# Reshaping a helical minibinder against DEHA2F13706p

The surface this minibinder covers on DEHA2F13706p centers on a helix whose exposed side chains run from charged to hydrophobic. At one end lies a loop bearing threonines, a tyrosine, a methionine and acidic residues. At the other is a turn containing glycine and cysteine. The binder, 88 residues long, lays two helices across this surface.

Target sequence: MGRKLISSGSTFEKEIGYSRAVVVGEMVFVSGTTGYDYTTMEISDNVIEQADQTIRNIENALVEAGSCLQDVVKVTYILPDASEFERCWPTLRKYFGNIKPAATMISAKLADISMKIEIEVIALKVH

Starting binder: SNGGEGASEEQRERAAEILERALENFMDDLEKLAKKIEELLEEAAEDDDEEEREKLLEKIKELIENFVEIQAKQFKAVFENIKEILNQ

In silico complex, binder last:
């Protein structure tokens, strides 16, 4: 009945005490995730590319947690510029169009000005 | 689980999708890595400053080492995930 902590190795995880994801029973809570590309060590200036990379980063965390995108039941989208959300719709549909999780979208400032979208998910491992 | 009957069609489809997604993501990341390395190599070849050139070459080494580490970790997770699905 313990909990499993998924770590990305980020120094921020140690500095403020958070995990990339937390697994409790069949529930997976993935921390707010941005579109940083860990392969190139860059973040795109295009919100559509950031959305794609963000969901792929979330997918990686879910797989590490024994889960996958099909398990996502809730998604929260956070964009500093709400007018950019509609540009992301084809990308969101690509990943979530068949999964159809409960969704929230809000507009708010993010931790760094280069971040155009942040996504948080909750998944339920039921298979 | 269903015990002695092996994996259900749902379990097989779930495992296949996880693997297919992982392979697609790997191919995309490899293409991004190749493009980034090409950019850095071109920049290093054109730079007359030996110190800056060495920094660019070290950056390429970091990208390659990091890519290998990230992909190894991810595919280990994919395998464990698939194993768990098929044994349930």

All structures and binding effects here are computed rather than measured, so they may not hold in reality. In each round, a script mutates the parent, meaning the best design so far. Target residues are always labelled as such, and all others belong to the binder.

## Round 1: D29N + L33V + N81I

Q: Asp29 forms a salt bridge with target Arg56, Leu33 rests on target Thr39, and Asn81 hydrogen-bonds to the backbone of target Val63 and Ser67. What do asparagine, valine and isoleucine do in their places?

A: Predicted binding is weaker. Ile81 sits against target Val63 and Gly66, but the bridge and backbone bonds disappear, and Val33 hardly reaches the target. These losses may outweigh the new packing.

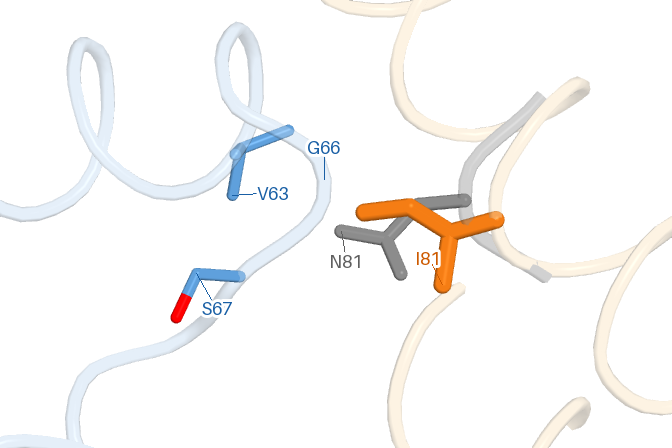
N81I beside target Val63, Gly66 and Ser67, with the old side chain gray, the new one orange and target residues blue. Each close-up shows one of several predicted models, with close polar atoms joined by dashes; a bond that most other predictions lack is treated as absent in the text.

## Round 2: K32T + K36N + I70R

Q: Lys32 and Lys36 pair with target Asp37 and Glu42, while Ile70 leans on target Tyr38. What if both lysines turn neutral and position 70 turns positive?

A: The predicted loss is large. The binder cannot be placed reliably, so its new contacts are unknown. Removing both partners of the acidic loop is one plausible cause.

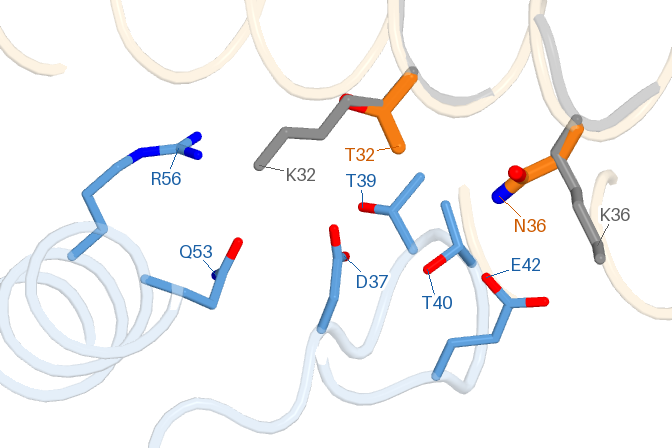
K32T + K36N overlaid on the parent's pose, near target Asp37, Glu42, Gln53 and Arg56.

## Round 3: R14F + D28E + D29N

Q: Arg14 bridges to target Asp71, and Asp28 and Asp29 both bridge to target Arg56. How do phenylalanine, glutamate and asparagine compare?

A: The variant ranks about level, and the parent stays. Phe14 meets target Cys68 and His127, while target Arg56 keeps a bridge to Glu28 and a hydrogen bond to Asn29. The trades appear to balance.

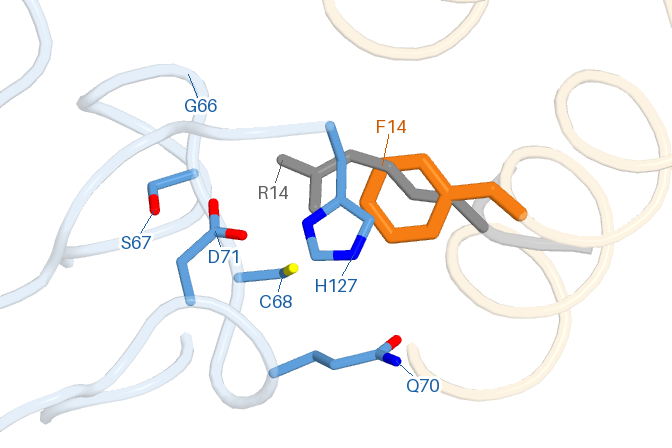
R14F near target Cys68, Asp71 and His127.

## Round 4: D28N + K36P + L63A

Q: Asp28 pairs with target Arg56, Lys36 pairs with target Glu42, and Leu63 covers target Thr40 and Met41. What follows from asparagine, proline and alanine?

A: The modelled interaction gets much weaker. Asn28 hydrogen-bonds to target Arg56, but neither Pro36 nor Ala63 holds a contact. Proline, lacking a backbone NH, may also disturb the first helix.

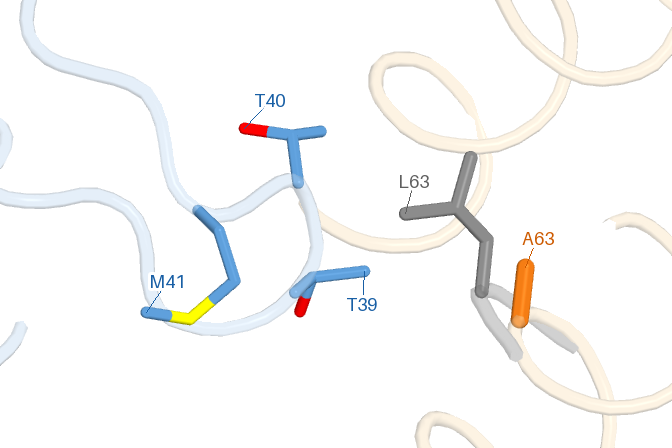
L63A beside target Thr39, Thr40 and Met41.

## Round 5: E17I + K32L + N66F

Q: Glu17 hydrogen-bonds to target Gln70, Lys32 engages target Asp37 and Gln53, and Asn66 bonds to the backbone of target Tyr38. What if all three become hydrophobic?

A: The design ranks lower. Ile17 and Leu32 only graze the target, while Phe66 lies against target Thr39. Polar bonds seem to be surrendered for little packing in return.

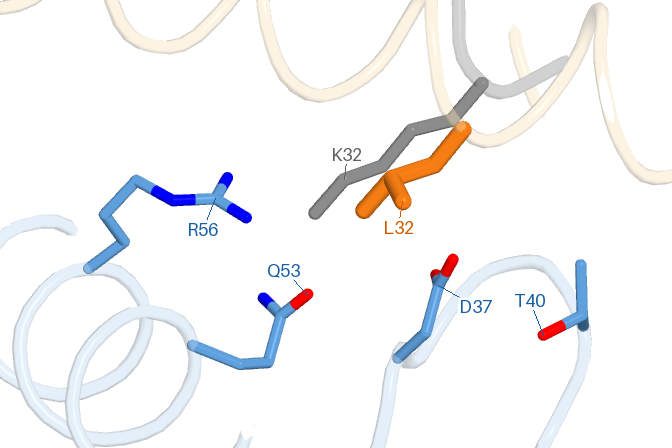
K32L near target Asp37, Gln53 and Arg56.

## Round 6: E17Y + L33F + N81L

Q: Glu17 bonds to target Gln70, Leu33 touches target Thr39, and Asn81 bonds to the backbone of target Val63 and Ser67. How do tyrosine, phenylalanine and leucine fare?

A: Predicted binding is stronger, and this becomes the parent. Tyr17 lies across target Cys68 and Gln70, Phe33 stays on target Thr39, and Leu81 covers target Val63 and Gly66. Burying more surface around the turn may help, though no mutation can be credited alone.

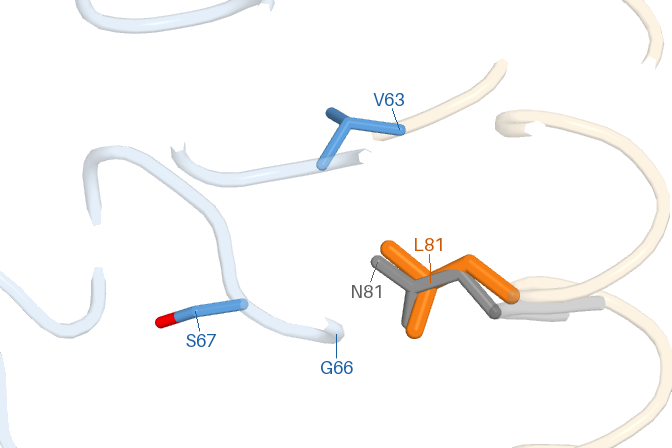
N81L beside target Val63, Gly66 and Ser67.

## Round 7: R21K + D29S + L63A

Q: Arg21 bridges to target Glu59 and touches target Tyr95, Asp29 pairs with target Arg56, and Leu63 meets target Met41. What happens with a smaller side chain at each?

A: The variant ranks far lower. Lys21 touches target Glu59 without a salt bridge, Ser29 hydrogen-bonds to target Arg56, and Ala63 loses contact. The missing bridges and loop packing probably add up.

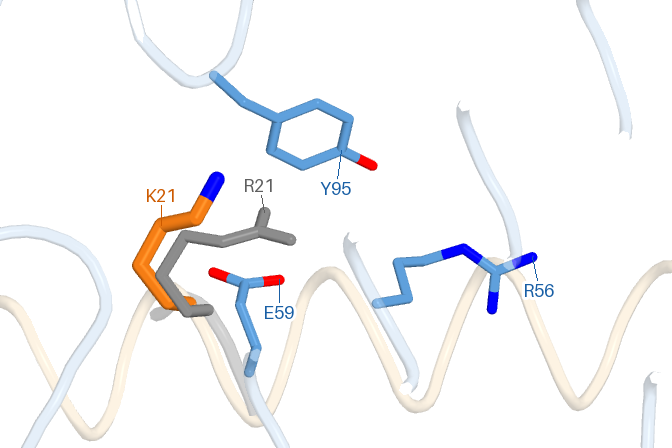
R21K near target Arg56, Glu59 and Tyr95.

## Round 8: R21Y + K32R + F67L

Q: Arg21 pairs with target Glu59, Lys32 bonds to target Gln53, and Phe67 rests on target Thr39. What do tyrosine, arginine and leucine bring?

A: They bring a large predicted loss. Tyr21 hydrogen-bonds to target Asn60 and the backbone of target Arg56, and Arg32 gains a bridge to target Asp37. Apparently that cannot offset losing the bridge to target Glu59 and most of position 67's contact.

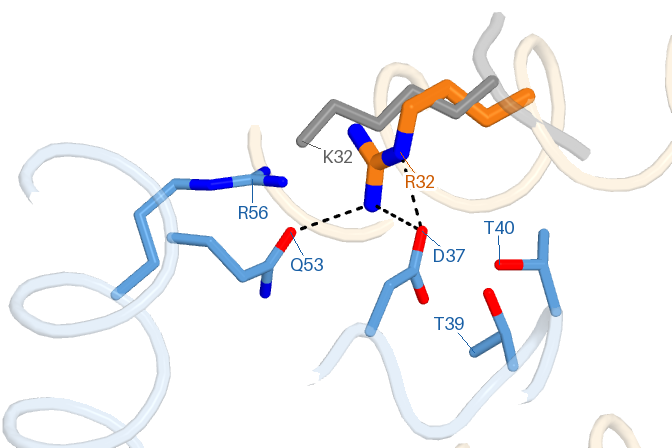
K32R near target Asp37, Gln53 and Arg56.

## Round 9: R21F + D29T + K32L

Q: Arg21, Asp29 and Lys32 make polar contacts with target Glu59, Arg56 and Gln53, respectively. What if all three lose their charge?

A: The design is predicted to bind much more weakly. Phe21 nestles among target Arg56, Glu59, Leu69 and Tyr95, Thr29 hydrogen-bonds to target Arg56, and Leu32 only skims the surface. Packing seems a poor substitute for charge pairing here.

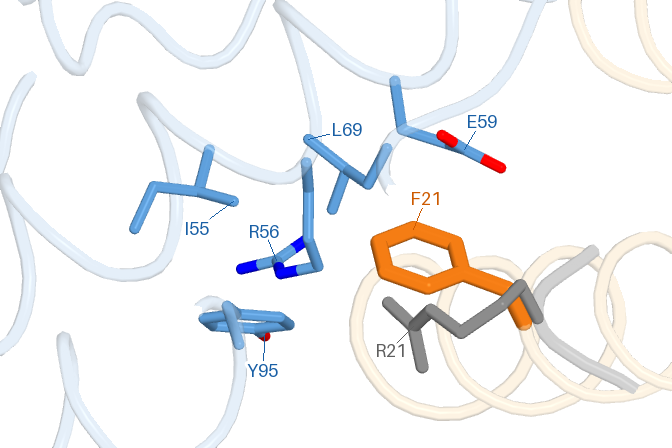
R21F among target Arg56, Glu59, Leu69 and Tyr95.

## Round 10: N66T + Q74D + L81V

Q: Asn66 bonds to the backbone of target Tyr38, Gln74 touches target Asn60, and Leu81 covers target Val63 and Gly66. How do threonine, aspartate and valine compare?

A: The modelled interaction gets weaker. Val81 keeps the same neighbors, Thr66 trades the backbone bond for contact with target Met41, and Asp74 scarcely reaches target Asn60. The missing bond may contribute.

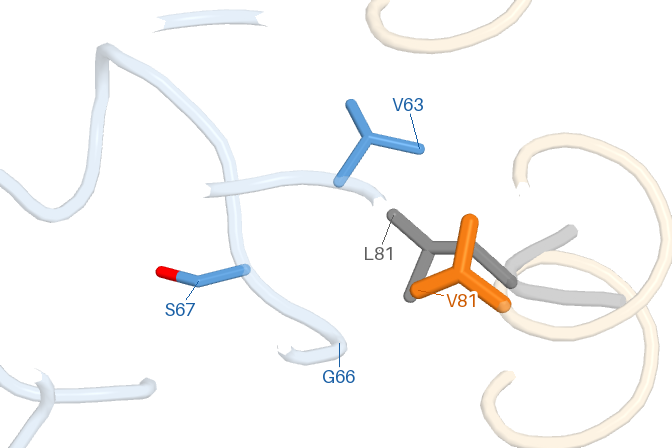
L81V beside target Val63, Gly66 and Ser67.

## Round 11: F33L + I70L + V78A

Q: Phe33 touches target Thr39, Ile70 spans target Tyr38 and Thr39, and Val78 just brushes target Val63. What changes with two leucines and an alanine?

A: Predicted binding is essentially unchanged, so the parent is kept. Leu33 and Leu70 still meet target Thr39 and Tyr38, respectively, and Ala78 remains peripheral. These positions seem to tolerate modest hydrophobic swaps.

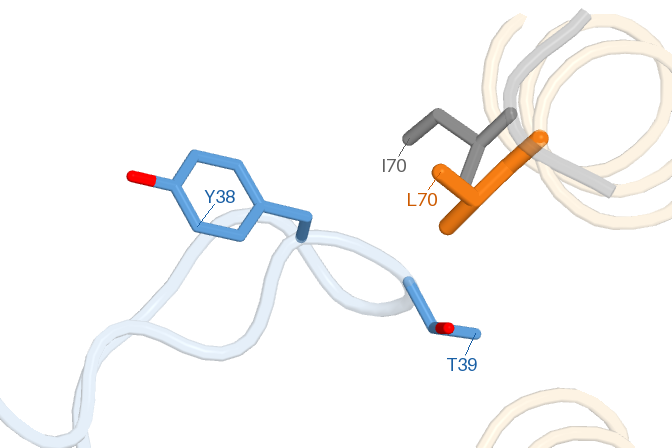
I70L beside target Tyr38 and Thr39.

## Round 12: R21N + K32H + V78W

Q: Arg21 bridges to target Glu59, Lys32 bonds to target Gln53, and Val78 lies at the edge of target Val63. What about asparagine, histidine and a bulky tryptophan?

A: Predicted binding is far weaker. Trp78 now presses on target Val63, but Asn21 offers target Glu59 only a hydrogen bond, and His32 makes little contact. The lost charge pair is again a likely factor.

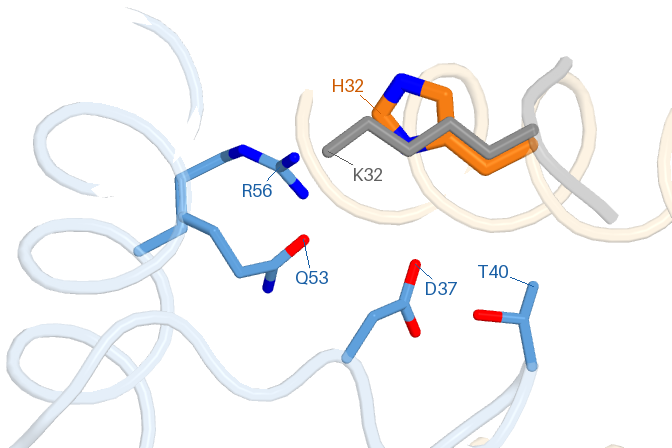
K32H near target Asp37, Gln53 and Arg56.

## Round 13: Y17K + L63Q + A77S

Q: Tyr17 covers target Cys68 and Gln70, Leu63 meets target Met41, and Ala77 grazes target Val63 and Glu64. How do more polar residues fare?

A: The result is a predicted loss. Gln63 touches target Thr40 and Ser77 settles against target Val63 and Glu64, but Lys17 finds no lasting partner. Nearby Arg14 loses its bridge to target Asp71, suggesting that this end loosens.

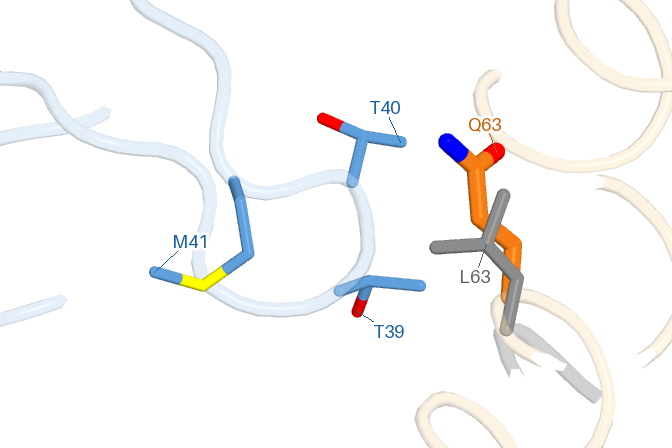
L63Q beside target Thr39, Thr40 and Met41.

## Round 14: Y17M + I18E + K73H

Q: Tyr17 and Ile18 share target Cys68, and Lys73 pairs with target Glu64. What do methionine, glutamate and histidine do?

A: This combination ranks lower. Met17 only brushes target Gln70, Glu18 stays on target Cys68, and His73 hydrogen-bonds to target Glu64. Losing the ring's packing and a salt bridge could explain the drop.

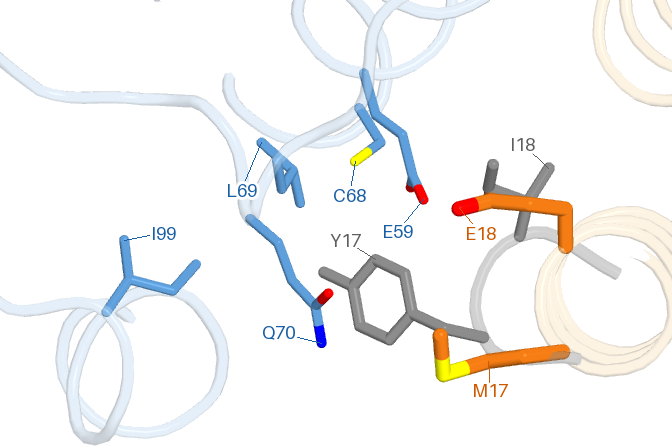
Y17M + I18E near target Glu59, Cys68 and Gln70.

## Round 15: I18Y + D28W + K73N

Q: Ile18 touches target Cys68, while Asp28 and Lys73 bridge to target Arg56 and Glu64. What comes of two aromatics and an asparagine?

A: The variant is predicted to bind more weakly. Tyr18 keeps target Cys68 and Trp28 lies on target Asp52 and Arg56, but Asn73 disengages. Asp29 also loses its bridge to target Arg56, so reduced charge pairing may be responsible.

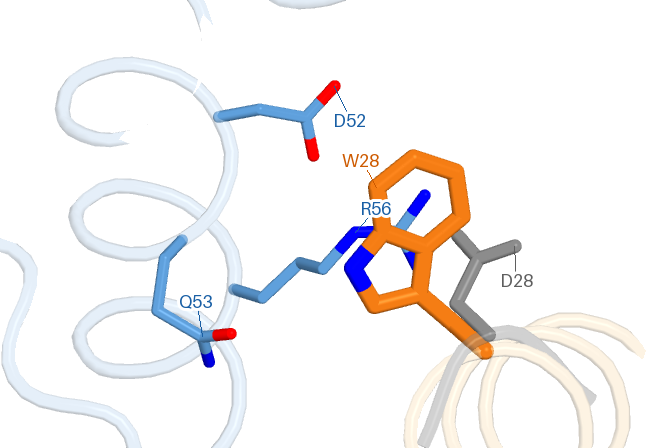
D28W beside target Asp52, Gln53 and Arg56.

## Round 16: D28I + K59R + K73R

Q: Asp28 bridges to target Arg56 while sitting near target Asp52, Lys59 has no regular partner, and Lys73 pairs with target Glu64. What comes of an isoleucine and two arginines?

A: A predicted gain makes this the new parent. Ile28 rests on target Arg56, Arg59 skims target Thr40 and Met41, and Arg73 keeps the bridge while bonding to the backbone of target Ser7. Lys32 also regains its bridge to target Asp37. The added bonds and less repulsion from target Asp52 may all contribute.

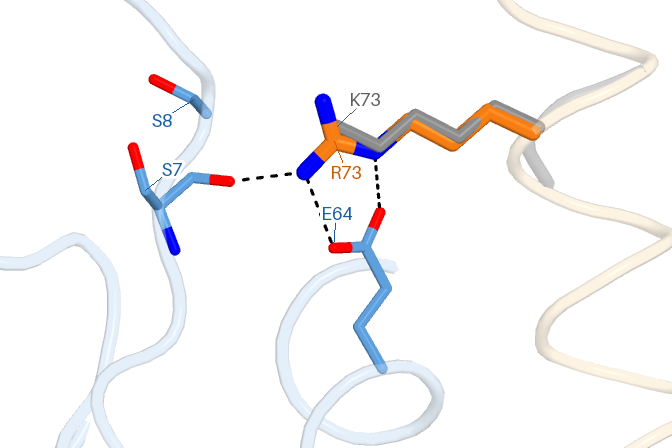
K73R beside target Ser7, Ser8 and Glu64.

## Round 17: E50G + Q74N + Q88L

Q: Glu50 makes no consistent contact, Gln74 touches target Asn60, and Gln88 hydrogen-bonds to target His127. How do glycine, asparagine and leucine compare?

A: The ranking hardly moves, and the parent stays. Gly50 and Leu88 hold no contacts, and Asn74 only just reaches target Asn60. The two glutamines' contacts may therefore count for little.

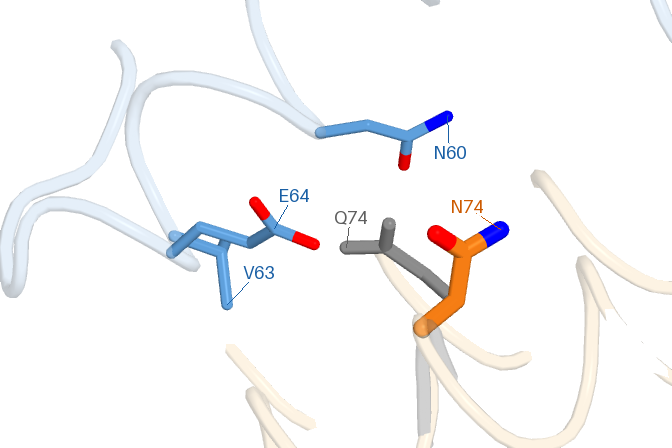
Q74N near target Asn60, Val63 and Glu64.

## Round 18: N25H + F67T + L81A

Q: Asn25 bonds to target Glu59, Phe67 rests on target Thr39, and Leu81 covers target Val63 and Gly66. What happens with histidine, threonine and alanine?

A: The modelled interaction gets far weaker. His25 keeps the hydrogen bond, but Thr67 and Ala81 make only faint contact, and Asp29 loses its bridge to target Arg56. Thinner packing at both ends of the site is a plausible cause.

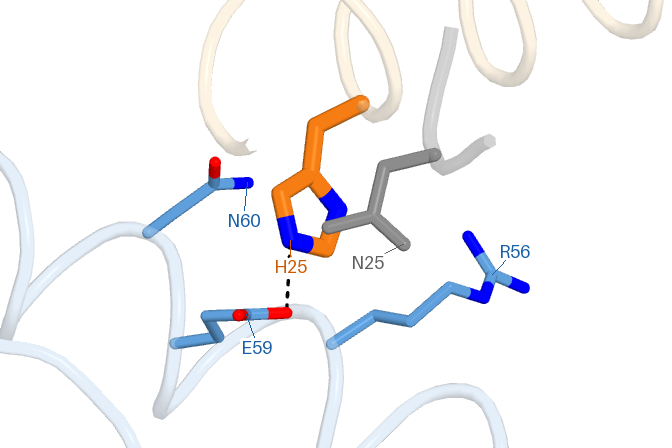
N25H beside target Arg56, Glu59 and Asn60.

## The final design: E17Y + D28I + L33F + K59R + K73R + N81L

The best design comes from round 16 and carries the round 6 mutations too. It ranks higher than the start, and its interface is confidently predicted.

Final binder: SNGGEGASEEQRERAAYILERALENFMIDLEKFAKKIEELLEEAAEDDDEEEREKLLERIKELIENFVEIQARQFKAVFELIKEILNQ

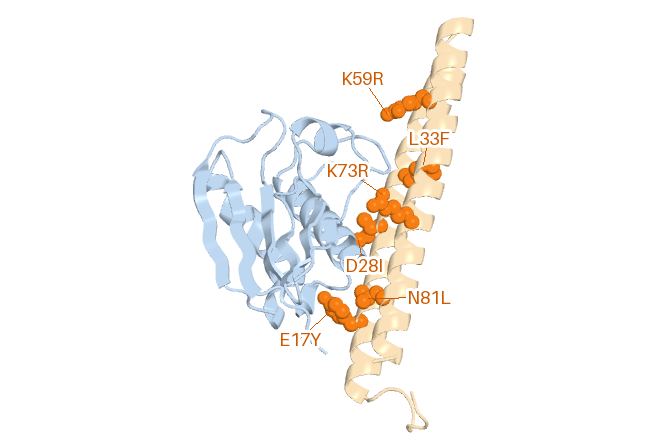
The final complex, with the target pale blue, the binder pale orange and side chains that differ from the start as orange spheres.

## What this target wants

Mutations always come in threes here, so preferences at single positions are inferences.

Along the target's helix and acidic loop, the predictions favor complementary charges: Arg21 for target Glu59, Asp29 for target Arg56, Lys32 and Lys36 for target Asp37 and Glu42, and Arg73 for target Glu64. Every variant replacing Arg21, even with lysine, shows a large predicted loss, and every one replacing Lys32 or Lys36 ranks lower. Position 28 faces both an acid and a base, and accepts a neutral isoleucine.

On either side, the predictions favor substantial packing residues. Tyr17 and Leu81 cover target Cys68 and Val63, while Leu63, Phe67 and an aliphatic residue at 70 cover target Tyr38 through Met41, where Asn66 adds a backbone hydrogen bond. Positions 33, 74 and 78 appear to allow conservative changes.

The predictions argue against shrinking those packing residues, putting proline in the first helix, or trading Arg21's salt bridge for an aromatic ring, however many neighbors that ring touches.